The target was putative phage shock protein E from Pseudomonadota. Its site was a polar surface of helices and loops, with a histidine lying near a pair of glutamates and a pair of arginines.

Target sequence: MSKLFQILFIGTTLISVTPLYAAAAQSAAGQTTQKSQSIWIDVRTLEEFNTGHLKGAVNIPHDQIAEKIRSISTDKTQQVNLYCHSGRRAESALQALKKLGYTNVVNHGSYQDLRKRFLH

Starting design, a 69-residue helical minibinder: MYRELRRIYRRYRRIGMERAIREMLRAFRRAGVLEERYAHYIGTLYDAASAGDRREFERTFRRVLREFQ

Here is the predicted structure of the unmutated complex.
């Protein structure tokens, strides 16, 4: 009698959700725009990072950044924002990343100046 | 704290600037000295070490020593 009809009716309901599923995937994939977000890297030592750092920054000491950057981003066009104590180490890190083909690297200089800028 | 930091300073040419800074930071942690002022000194010392700037390193280290004298 109706067991095959209920199976087909349930299956039809799942198929008819395809446009809604695409919309839901679009809503969840709204997080996919995070892939284009810039990256913040604190190139100070781990010891300095643990005393205070920009929220959301990844710590990679300047002398390790060439080795470790690929584990953070393989997209060499993604913006990479660097800072350190004074900007000196961040400039060294910038040059190292440029040699690896990263095309959008920005030296923001001092943590203290950045901290003041983001306290608002 | 002063004697410990002075011993580190006297050895820094043998052990290297970065190790000397790490020893200073460990001494601060053991003593509970984590004021923002000392974080600035540590950052300045690491910048000097990174640049090989012995004058800046020594000047900054002596400033820290005076804080505990």

All structures were computed rather than measured, so every effect on binding should be read as a prediction.

At the start, the binder met the target mainly through helix 3, which ran past target Thr45, Glu48, His85, Ser86, Arg88 and Arg89. Helix 2 reached target Glu47, and helix 4 reached Arg88. Each trial made substitutions in the best design so far, called the template, and was compared with it.

Trial 1 combined R29M, E36D and Y46R. Binder Arg29 grazed target Glu47, binder Glu36 had no consistent partner, and binder Tyr46 rested against target Thr45 and Glu48. The variant was predicted to bind far worse and could not be placed reliably. Loss of the aromatic ring was one possible cause among the three changes.

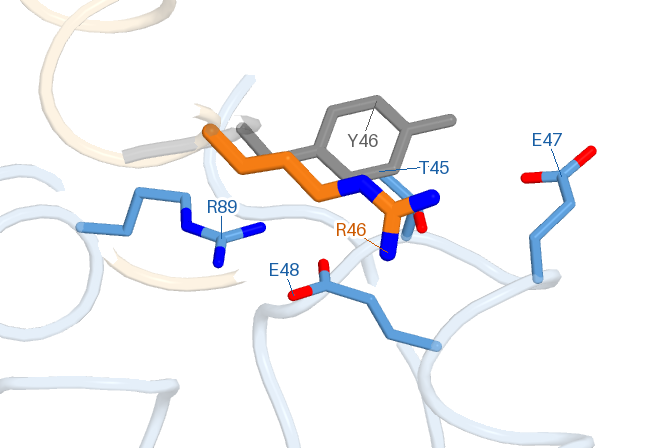
Y46R with target Thr45, Glu47, Glu48 and Arg89, showing the old side chain in gray, the new one in orange and target residues in blue. The close-ups each come from a single predicted structure, whose polar contacts are dashed; a bond that most other predictions lack is treated as absent in the text.

Trial 2 made T44D in helix 3, where the threonine formed hydrogen bonds with target His85, including one involving the backbone. This was predicted to strengthen binding greatly, and the variant became the template. Asp44 kept the same bonds, so the contacts alone did not explain the gain; a carboxylate may accept a hydrogen bond from histidine more strongly than a hydroxyl does.

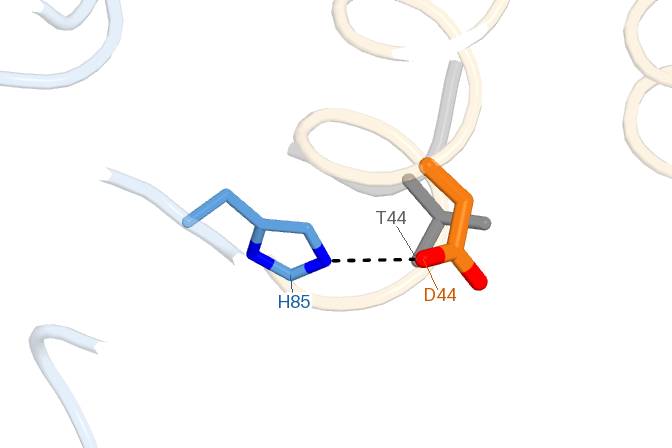
T44D beside target His85.

Trial 3 introduced S50E at a helix 3 serine that lay against target Arg89. By the model, the variant was less likely to bind. Glu50 touched target His62 and Arg89 without forming a salt bridge, while binder Glu56 lost its bridge to target Arg88. The long side chain may have brought in charge without pairing it well.

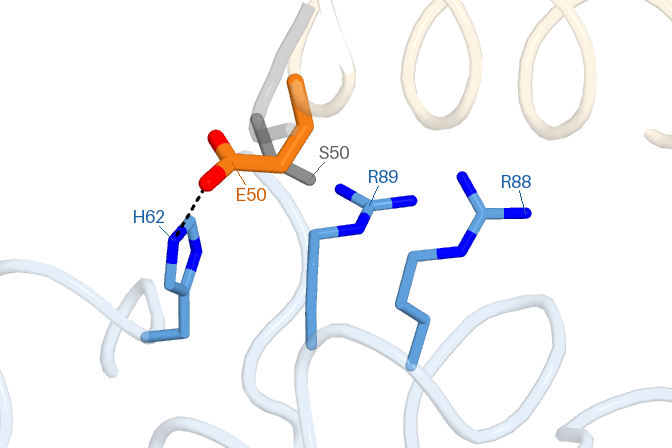
S50E with target His62, Arg88 and Arg89.

Trial 4 paired I42K with G43K. Both original residues lightly touched target Glu48, and the glycine also approached target His85 and Arg89. Predicted binding was much worse, with no dependable docking arrangement. A lysine may not have fitted the space over the glycine, although neither substitution was tested alone.

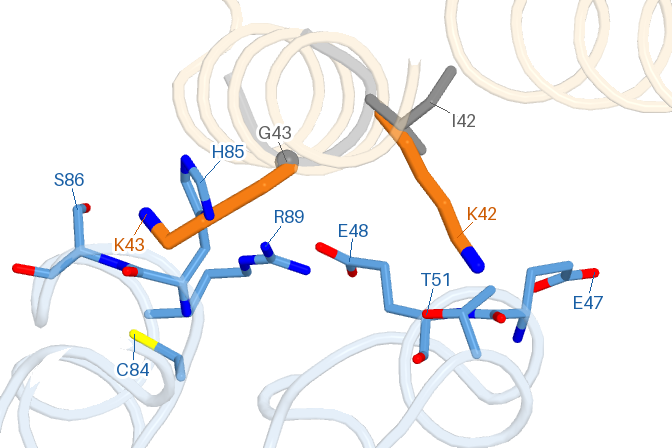
I42K and G43K overlaid on the template's pose, near target Glu48, His85 and Arg89.

Trial 5 tested D47L and E56W. Binder Asp47 contacted target His85, hydrogen-bonded to Ser86, made a backbone hydrogen bond with Arg88 and formed a salt bridge with Arg89. Binder Glu56 paired with target Arg88. The substitutions were predicted to weaken binding sharply, and no convincing complex emerged. Hydrophobic side chains presumably could not replace this polar network.

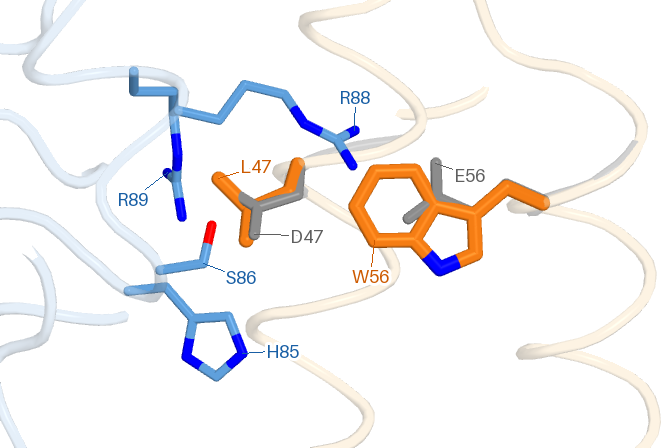
D47L and E56W overlaid on the template's pose, with target His85, Ser86, Arg88 and Arg89.

Trial 6 placed L34D in a binder loop, at a position without lasting target contact. The variant was predicted to bind worse. Asp34 also stayed clear of the target, so the contacts offered no explanation; the leucine may have supported the binder's own fold.

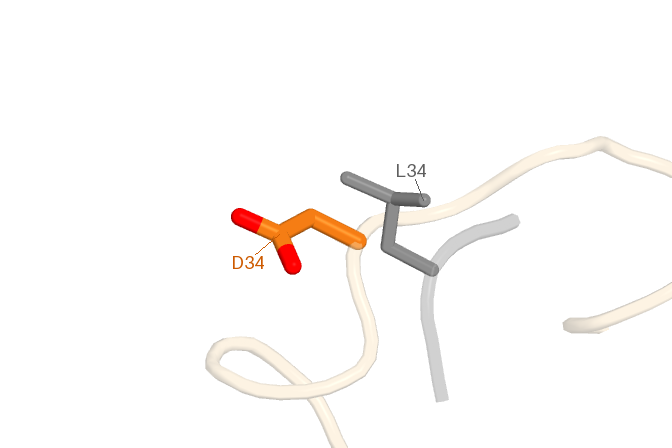
L34D, with no target residue close enough to be drawn.

Trial 7 joined Y46H to A51M. The tyrosine lay against target Thr45 and Glu48, and the alanine just reached target Arg88. The model made this variant far less likely to bind. His46 kept both partners and added a hydrogen bond to target Thr45, while Met51 leaned on target Arg88, whose bridge to binder Glu56 disappeared. The added contacts apparently did not repay what was lost.

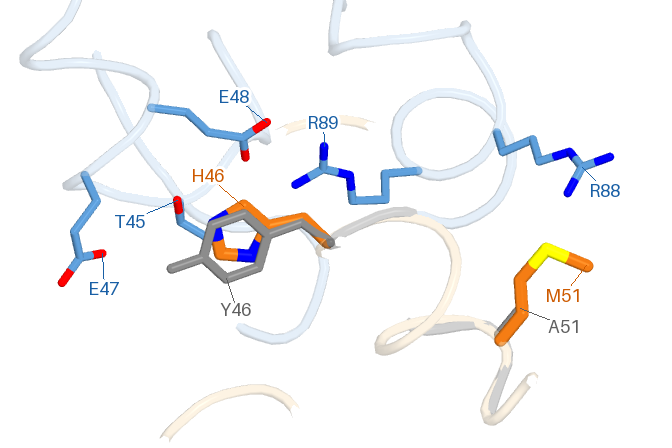
Y46H and A51M with target Thr45, Glu48 and Arg88.

Trial 8 applied Y46H alone, again replacing the ring over target Thr45 and Glu48. Binding was predicted to be far worse, so this substitution could have accounted for the preceding result. His46 touched the same residues, suggesting that the larger ring or the hydroxyl of tyrosine supplied something histidine could not.

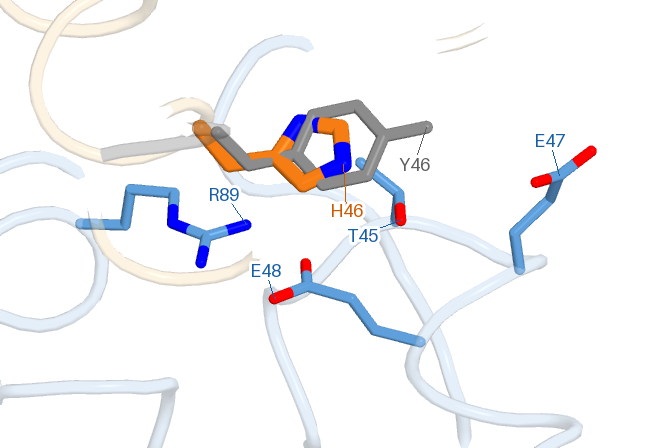
Y46H with target Thr45, Glu47, Glu48 and Arg89.

Trial 9 comprised L25K, G43N and A51I. The leucine, in helix 2, sat against target Glu47; the glycine skirted target Glu48, His85 and Arg89; and the alanine brushed target Arg88. Together the changes were predicted to weaken binding severely, leaving the binder's placement uncertain. Added bulk at the two small positions may have held helix 3 off the surface.

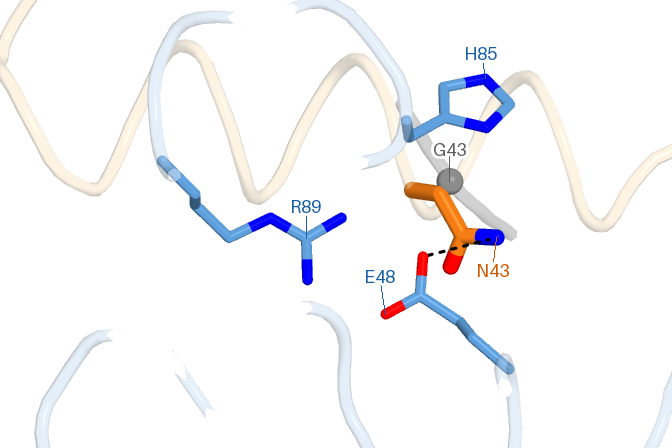
G43N with target Glu48, His85 and Arg89.

Trial 10 brought in Y9F, H40E and S50D. The tyrosine, in helix 1, had no regular target contact, the histidine grazed target His85, and the serine lay against target Arg89. The variant was predicted to bind better and became the template. Glu40 hydrogen-bonded to target Gln112. Asp50 retained contact with target Arg89, hydrogen-bonded to His62 and formed a salt bridge with Arg88, which binder Glu56 no longer bridged. Aspartate seemed to position its charge better than glutamate had at position 50, but the gain could not be assigned to one substitution.

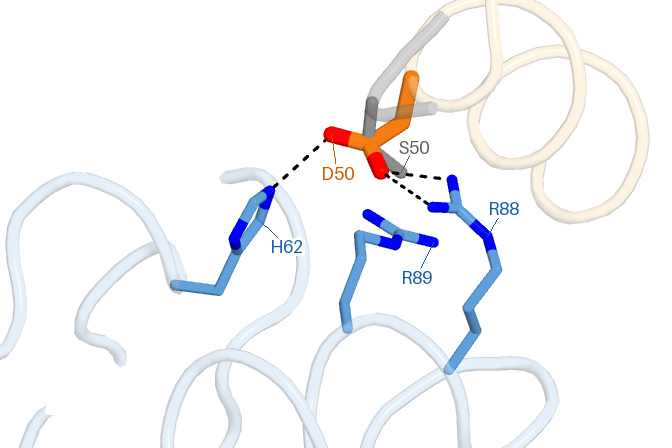
S50D with target His62, Arg88 and Arg89.

Trial 11 combined E40N, I42H and D50Y. The glutamate bonded to target Gln112, the isoleucine skimmed target Glu48 and Thr51, and the aspartate engaged target His62, Arg88 and Arg89. The variant was much less likely to bind, by the model, and had no reliable orientation. Removing two bonded carboxylates was a plausible cause.

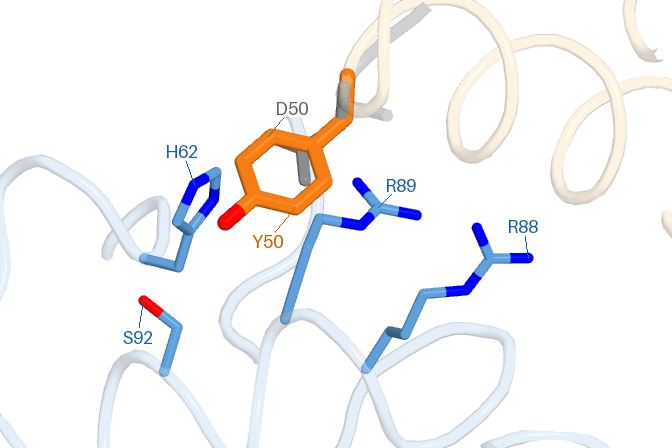
D50Y with target His62, Arg88, Arg89 and Ser92.

Trial 12 made D44K at the aspartate that hydrogen-bonded to target His85. This single change was predicted to weaken binding greatly, and no well-defined complex resulted. Lysine's long, positive side chain cannot accept a hydrogen bond, which probably made it a poor partner for the histidine.

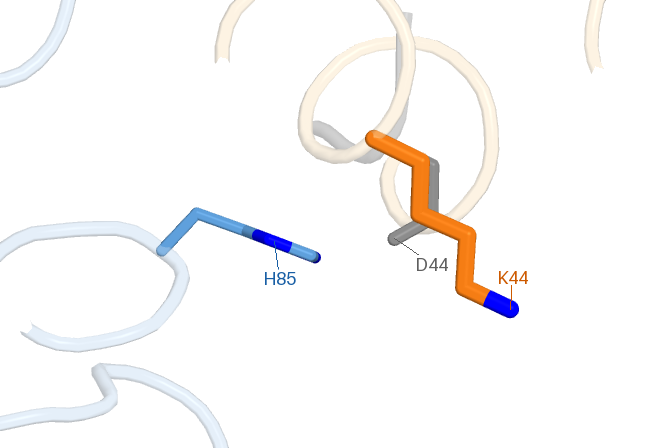
D44K beside target His85.

Trial 13 coupled D44I, at the same partner of target His85, with A51D, at the alanine bordering target Arg88. The variant was predicted to bind far worse. Ile44 touched target His85 without hydrogen bonds. Asp51 gained a salt bridge to target Arg88, but binder Asp50 lost its own, and binder Glu40 no longer nestled against target Gln112. The pair seemingly traded one bridge for another while giving up the bonds to the histidine.

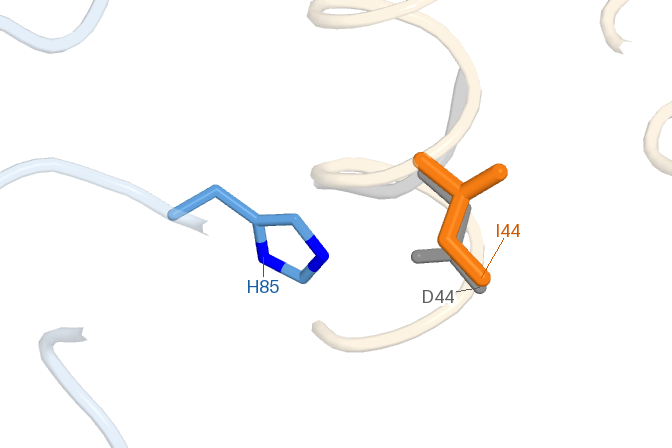
D44I beside target His85.

Trial 14 tested G43L, Y46R and D47S. The glycine faced target Glu48, His85 and Arg89, the tyrosine covered target Thr45, Glu47 and Glu48, and the aspartate bonded to target Ser86, Arg88 and Arg89. Modelled binding was much weaker, with no trustworthy placement. Crowding, loss of the ring and loss of a salt bridge could each have contributed.

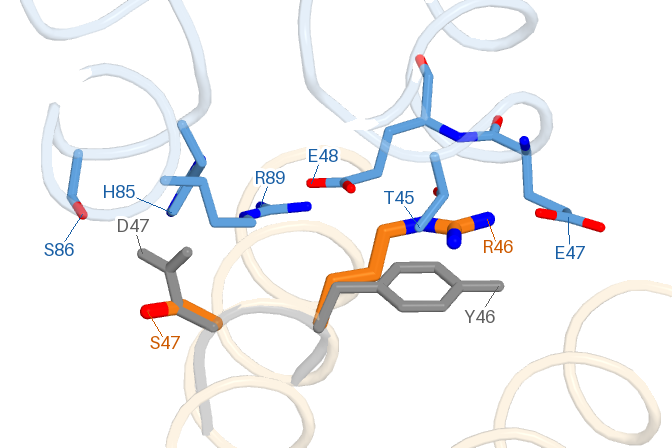
Y46R and D47S overlaid on the template's pose, with target Thr45, Glu48, Ser86 and Arg89.

Trial 15 introduced E35Q and A39S early in helix 3, where both original residues made glancing contact with target Thr51. The pair was predicted to strengthen binding and was carried into the template. Both new residues still brushed Thr51, and Ser39 also just reached target Gln112. Such marginal contacts did not clearly explain the gain.

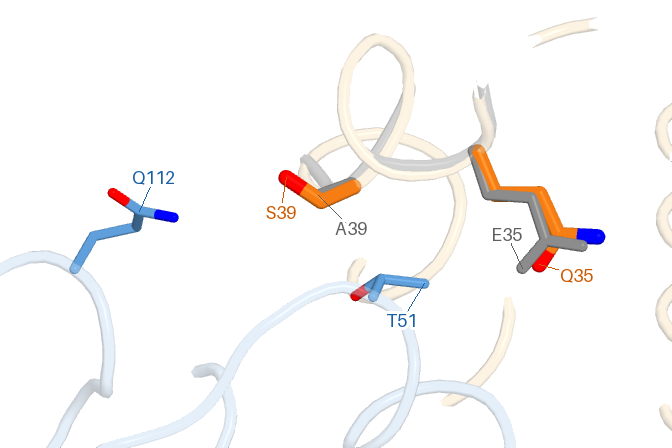
E35Q and A39S with target Thr51 and Gln112.

Trial 16 paired E40N, at the partner of target Gln112, with G43D, at the glycine near target Glu48, His85 and Arg89. By the model, binding became far less likely, and the binder found no settled position. Aspartate may have crowded the surface and repelled target Glu48, though the change at position 40 could also have mattered.

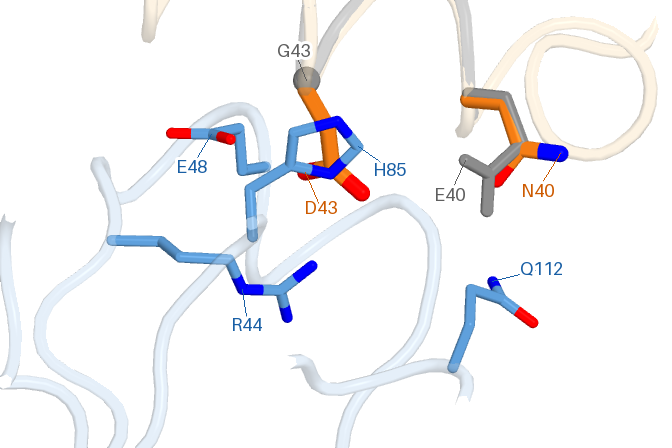
E40N and G43D overlaid on the template's pose, with target Arg44, Glu48, His85 and Gln112.

Trial 17 comprised R22H, G43L and A51Q. The arginine, in helix 2, rested on target Glu47, the glycine bordered target Glu48, His85 and Arg89, and the alanine grazed target Arg88. The variant was predicted to bind much worse and could not be docked with confidence. Bulk at position 43 was again a suspect.

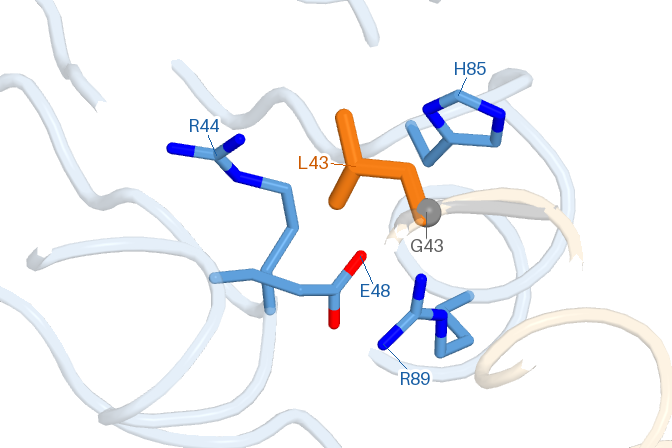
G43L overlaid on the template's pose, with target Arg44, Glu48, His85 and Arg89.

Trial 18 made G43Y and Y46K, changing the glycine beside target Glu48, His85 and Arg89 and the tyrosine over target Thr45, Glu47 and Glu48. These were predicted to weaken binding markedly, and no credible complex formed. A ring at position 43 probably lacked room and could not stand in for the one removed.

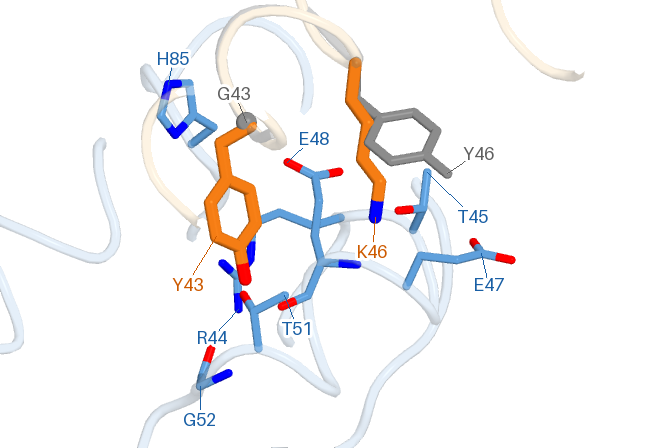
G43Y and Y46K overlaid on the template's pose, with target Thr45, Glu47, Glu48 and His85.

The best design overall came from trial 15. It carried Y9F, E35Q, A39S, H40E, T44D and S50D, had a confidently modelled interface, and was predicted to bind far better than the starting design.

Final sequence: MYRELRRIFRRYRRIGMERAIREMLRAFRRAGVLQERYSEYIGDLYDAADAGDRREFERTFRRVLREFQ

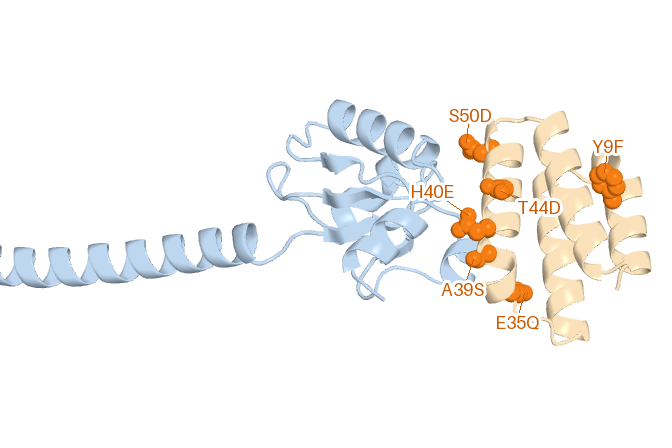
The final complex, with the target in pale blue, the binder in pale orange and side chains that differ from the start as orange spheres.

The predictions favored a binder whose helix 3 presented short acidic side chains to the target's histidines and arginines: Asp44 for target His85, Asp47 for target Ser86, Arg88 and Arg89, and Asp50 for target His62 and Arg88. They also favored binder Tyr46 lying across target Thr45, Glu47 and Glu48. Single substitutions supported Asp44 and Tyr46 directly, whereas the case for Asp47 and Asp50 rested on contacts and combined changes. At the margins, binder Glu40 bonded to target Gln112, binder Glu36 touched target Thr51, and binder Arg22 and Leu25 rested on target Glu47.

In the binder, the predictions disfavored lysine at position 44, histidine at 46, glutamate at 50 and aspartate at loop position 34. Every variant that replaced Tyr46 or Asp47, or enlarged Gly43 or Ala51, was also predicted to bind far worse. Although neither small residue was changed alone, the pattern favored keeping both small, probably so that the helix could lie close enough for its aspartates and tyrosine to reach their partners.